Nanobody variants against a Fis family transcriptional regulator

The binder covers a stretch of β-sheet and adjoining loops on a Fis family transcriptional regulator from an unclassified Noviherbaspirillum. This surface mixes basic side chains with exposed leucines and a few acidic residues. All structures and effects on binding here are computed, not measured, and may be mistaken.

Target sequence, possibly one domain of the protein: MQVHFISNEFFLSPSLHDHLSKRLQFAFVSLQNKIATVSVRLRDLNGPKGGRDMLCQVSVVIPGRPKLLVKDIQEDMYAAIDSAVKRASYRASRIIARQRQAVRKITRPVINEEVDPE

Starting nanobody: QVQLVESGGGVVQPGRSLRLSCAASGSILEIIKMGWYRQAPGKQRELVASIVVARGTINYADSVKGRFTISRDNSKNTMYLQMNSLKPEDTAVYYCYANAEVRDEDGESILDDYWGQGTQVTVSS

Numbering is sequential along each chain and follows no antibody scheme. Changes are always in the binder, and each variant is built on and compared with the parent, the best design up to that point.

1. K33V replaces a CDR1 lysine that hydrogen bonds to the backbone of target L45. The variant is a far poorer predicted binder, and the starting design remains the parent. No reliable pose emerges. Valine is short and has no polar group, so losing the ability to make that bond is a likely cause.

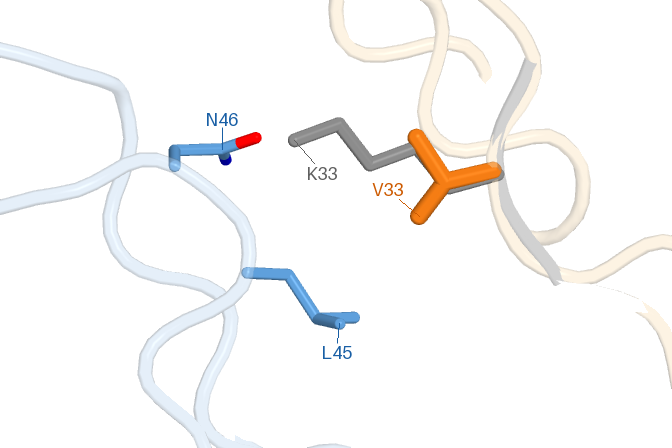
K33V overlaid on the parent's pose near target L45 and N46, with the old side chain gray, the new one orange and target residues blue. Dashes in these pictures mark polar contacts in a single prediction; the text follows the consensus of the predictions, so the two can differ.

2. E30H/T57S/N59R/E101R spans all three CDRs. Binder E30 and E101 form salt bridges with target K71, T57 hydrogen bonds to target D53, and N59 to target N46 and the G51 backbone. The result is a much poorer predicted binder and is dropped. Its placement is uncertain. Removing both acidic partners of K71 while adding arginines near a basic surface may be responsible, though the changes cannot be separated.

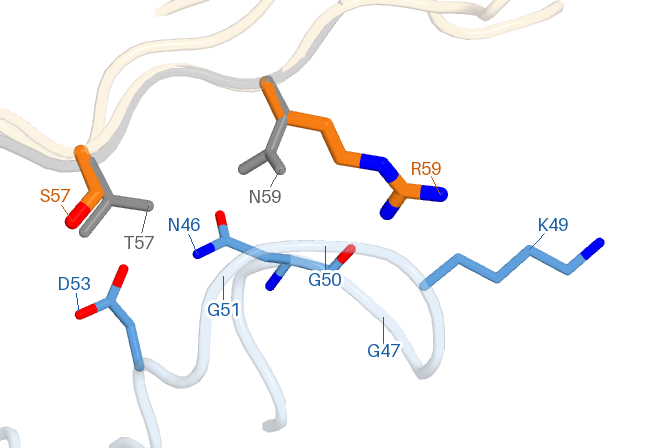
N59R and T57S overlaid on the parent's pose, with target N46, G47, K49, G50, G51 and D53.

3. S109P alters a CDR3 serine that rests against target L69. This gives a better predicted binder, which becomes the parent. The proline lies against target K67 and L69, and its backbone hydrogen bonds to K67. Neighboring binder E108 gains a bond to the K67 backbone, while E101 loses contact with L69. The ring probably adds nonpolar surface and steadies the loop in a suitable shape.

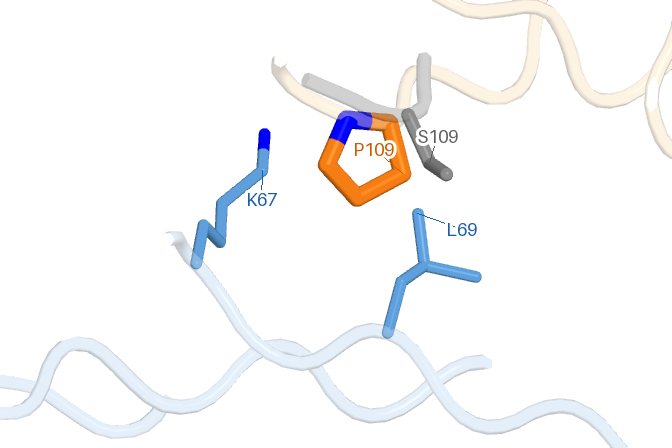
S109P with target K67 and L69.

4. N99F/L111I changes two CDR3 residues: N99 only grazes target R43, L45 and L55, and L111 sits against target Q57 and K71. The variant is a better predicted binder, and both changes carry forward. F99 nestles against target R41, R43, L45 and L55. I111 adds contact with target L69 and a backbone hydrogen bond to R41, although P109 no longer leans on K67. An aromatic ring plausibly suits this patch of leucines and long arginine stems, but either change could account for the gain.

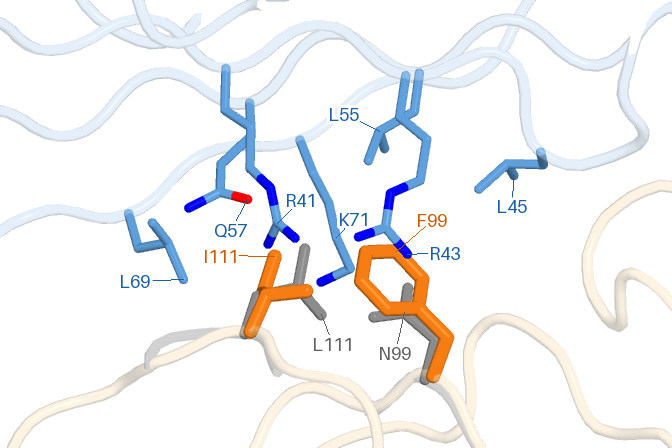
N99F and L111I with target R41, R43, L45, L55, Q57, L69 and K71.

5. I32G/N59A/F99L/D113E involves binder I32, which touches target K71; N59, bonded to target N46 and G51; F99, in its leucine and arginine patch; and D113, which pairs with target R43 close to the like-charged target E9. A far poorer predicted binder results, so the parent stays. The model finds no convincing arrangement. Trimming several contacting side chains at once may remove too much of the interface.

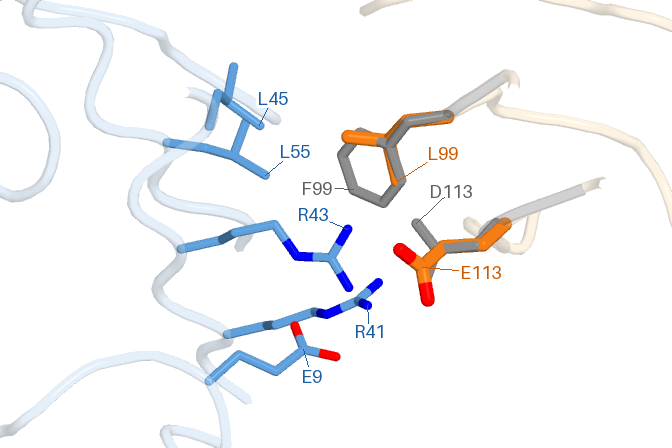
F99L and D113E overlaid on the parent's pose, with target E9, R41, R43, L45 and L55.

6. A54S adds a hydroxyl to a CDR2 residue with no consistent target contact. The variant is about as good a predicted binder as the parent and is not adopted. The serine merely brushes target I73, which suggests that this position lies at the margin of the site.

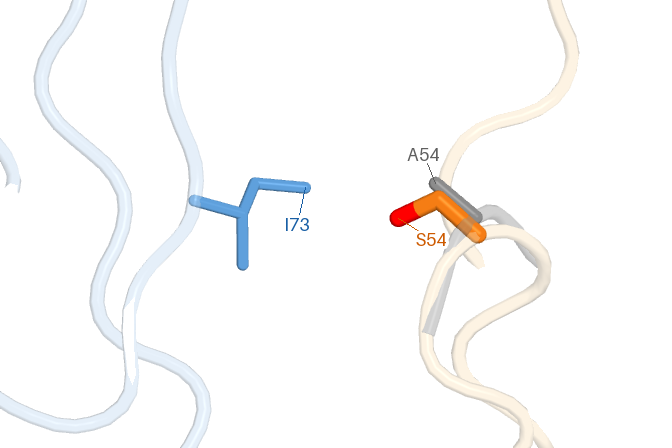
A54S with target I73.

7. E108I/D113N neutralizes two CDR3 acids. E108 hydrogen bonds to the backbone of target K67, and D113 forms the salt bridge with target R43. Together they make a much poorer predicted binder, and neither is kept. I108 lies against target P66 and K67 without the bond, and N113 has no lasting contact. Binder R55 and T57 also sit less snugly on target D53, and F99 loses target R41. The lost negative charge probably matters on so basic a surface.

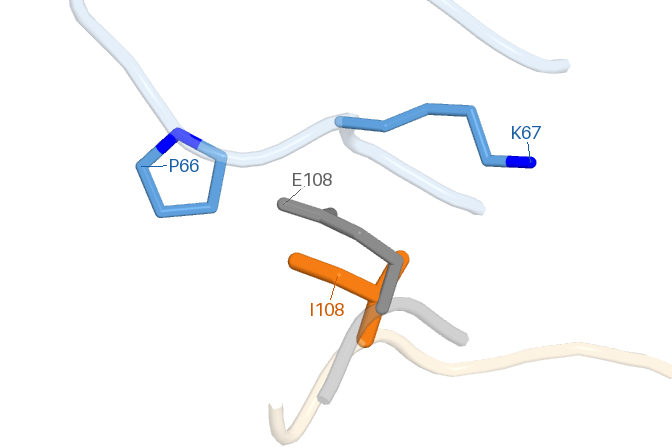
E108I with target P66 and K67.

8. F99Y puts a hydroxyl on the ring that contacts target R41, R43, L45 and L55. It is a poorer predicted binder, so phenylalanine stays. The tyrosine hydrogen bonds to target Q57, and binder E30 gains packing against target K71, but the ring leaves R41. The bonds from binder I111 to R41 and from N59 to target G51 also disappear. Accommodating the hydroxyl seems to shift the fit at a cost that the new bond does not repay.

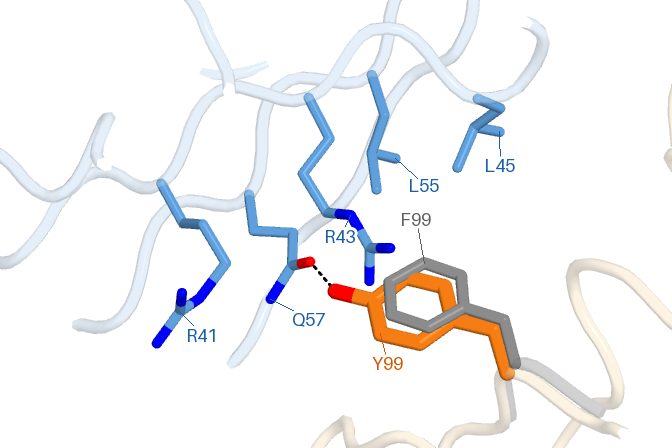
F99Y with target R41, R43, L45, L55 and Q57.

9. T57R/F99Q replaces the CDR2 threonine bonded to target D53 and the ring that covers target L45, L55 and the nearby arginines. The parent is retained, as this is a far poorer predicted binder. It has no dependable pose. Arginine could in principle pair with D53 but may be too bulky here, and glutamine offers the leucines little nonpolar surface.

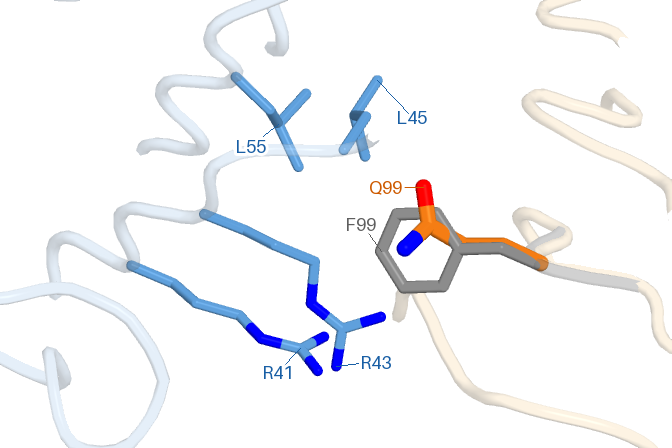
F99Q overlaid on the parent's pose, with target R41, R43, L45 and L55.

10. P109M exchanges the proline that rests on target L69 and bonds through its backbone to target K67. This single change yields a much poorer predicted binder and is discarded. Methionine only skims K67 and L69, and over in CDR2, N59 loses its bonds to target N46 and G51. Since both methionine and serine trail proline, the compact, rigid ring probably matters more than hydrophobicity alone.

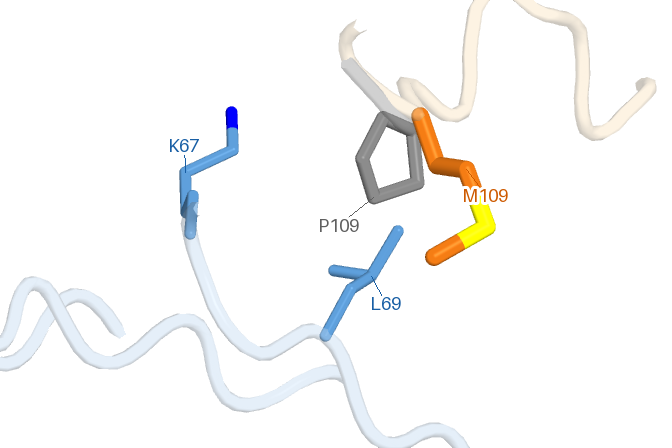
P109M with target K67 and L69.

11. E30I/F99N/E101D/P109G alters both glutamates paired with target K71, the ring on target L45 and L55, and the proline beside target K67 and L69. The variant is a far poorer predicted binder, leaving the parent in place. No trustworthy complex is obtained. Removing one acid, shortening the other, losing the ring and loosening CDR3 with glycine could each contribute.

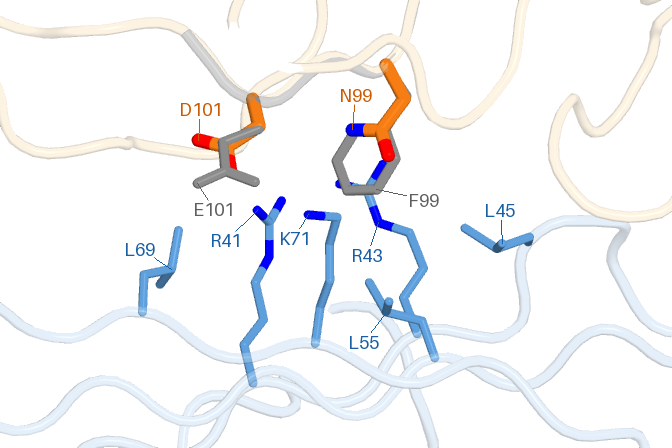
F99N and E101D overlaid on the parent's pose, with target R41, R43, L45, L55, L69 and K71.

12. I32P/R55M/F99I/P109T includes binder R55, which forms salt bridges with target D53 and E75 and lies against target I73. I32 touches target K71, F99 covers the leucine and arginine patch, and P109 meets target K67 and L69. The outcome is a much poorer predicted binder that goes no further. With the pose unresolved, any explanation is tentative: methionine cannot pair with the target's acids, and adding one proline while removing another may reshape CDR1 and CDR3.

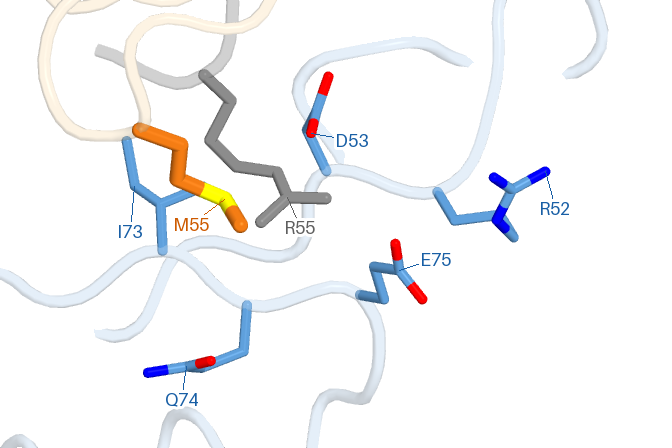
R55M with target R52, D53, I73, Q74 and E75.

13. I32V/K33Q/E108D/I111L modifies CDR1 and CDR3. Binder I32 touches target K71, while K33 and E108 bond to the backbones of target L45 and K67, respectively. I111 contacts target Q57, L69 and K71 and bonds to R41. This is a better predicted binder and takes over as parent. V32, Q33 and D108 preserve their predecessors' interactions, and L111 trades L69 for target L55. Binder D108 and P109 now press against K67, and E30 against K71, though the P109–K67 and N59–G51 hydrogen bonds are lost. The fit may be closer overall, but no single change can be credited. Glutamine, unlike valine, can maintain the bond at position 33, so a positive charge appears unnecessary there.

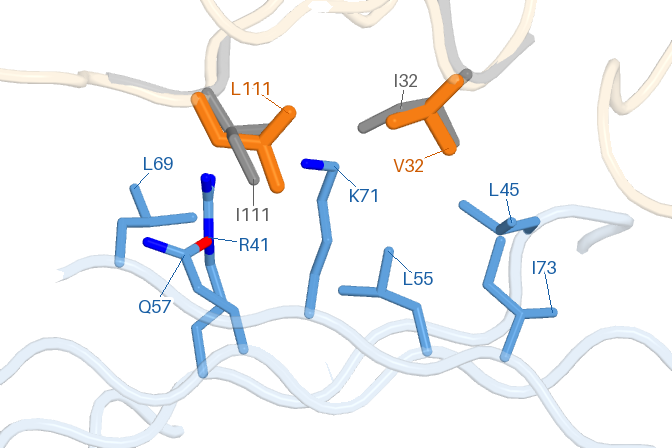
I32V and I111L with target R41, L45, L55, Q57, L69, K71 and I73.

14. R55W/Y97N/L111V/D112S replaces the arginine paired with target D53 and E75 and the leucine on target L55, Q57 and K71. Binder Y97 and D112 make only glancing contact with target R43 and R41, respectively. The combination is a far poorer predicted binder and is set aside. W55 lies against target R52 and I73 and bonds to the I73 backbone, but the salt bridges are gone, and the hydrogen bonds of binder T57 and N59 rearrange. V111 reaches target L69 but loses L55 and K71, while N97 and S112 make no stable contact. The missing charge pairs and the shorter side chain at 111 are plausible causes.

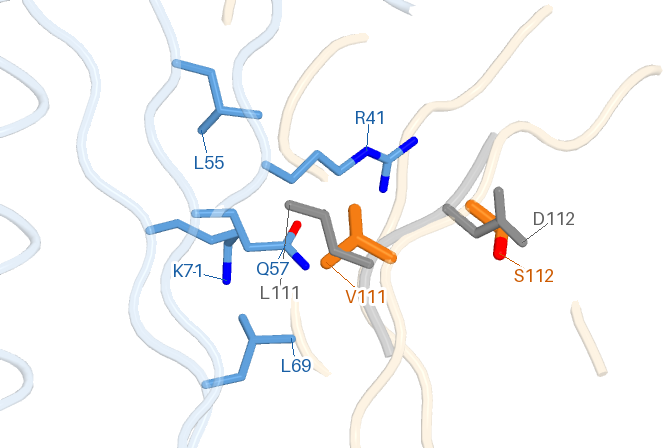
L111V and D112S with target R41, L55, Q57, L69 and K71.

15. D113N, now on its own, removes the charge that pairs with target R43 and sits near target E9. The variant is a poorer predicted binder, so the aspartate remains. N113 still hydrogen bonds to R43, but binder N59 loses its bond to target N46 and L111 its contact with target L55. A new salt bridge appears between binder D62 and target K49. Attraction to R43 apparently outweighs any repulsion from E9.

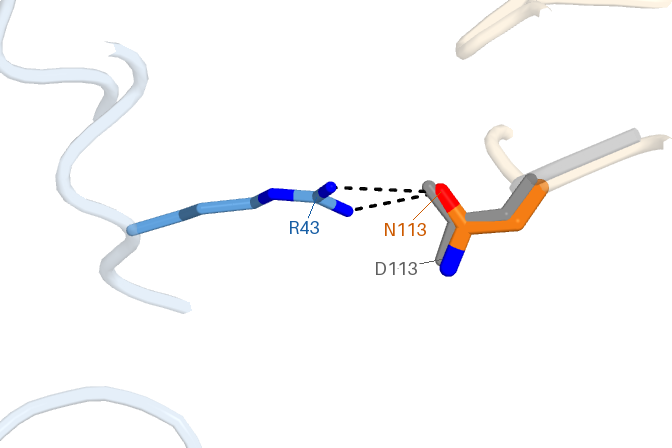
D113N with target R43.

The best design overall is variant 13, a far better predicted binder than the start, with a confidently modelled interface. Its net changes are I32V/K33Q/N99F/E108D/S109P, since position 111 returns to leucine.

Final nanobody: QVQLVESGGGVVQPGRSLRLSCAASGSILEIVQMGWYRQAPGKQRELVASIVVARGTINYADSVKGRFTISRDNSKNTMYLQMNSLKPEDTAVYYCYAFAEVRDEDGDPILDDYWGQGTQVTVSS

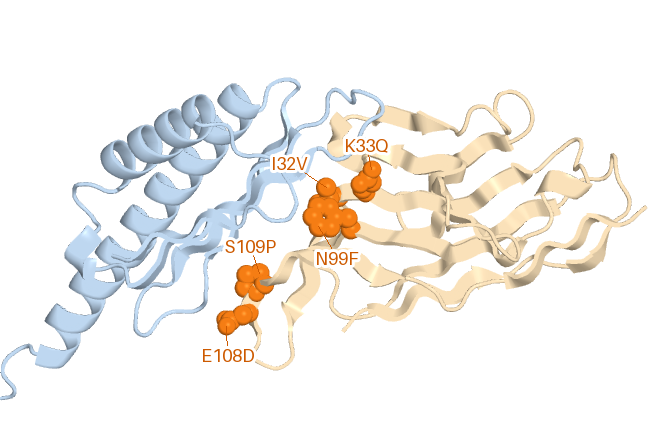
The final complex, with the target pale blue, the binder pale orange and side chains that differ from the start as orange spheres.

The predictions favor a binder whose CDR3 lays nonpolar side chains on the sheet: phenylalanine at 99 against target R41, R43 and L45, proline at 109 against target K67 and L69, and leucine or isoleucine at 111 against target Q57 and K71. Around these, they favor complementary charges, with acids at binder 30 and 101 for target K71, aspartate at 113 for target R43, and arginine at 55 for target D53 and E75. Hydrogen bonds complete the modelled interface, from glutamine or lysine at 33 to the target L45 backbone, an acid at 108 to the K67 backbone, threonine at 57 to D53, and asparagine at 59 to N46.

Single changes argue most clearly against valine at 33, tyrosine at 99, serine or methionine at 109, and asparagine at 113. Evidence for the other positions comes from combined changes and is less certain. Broadly, the predictions favor keeping existing charge pairs and refining the packing around them, and they disfavor removing several interactions at once.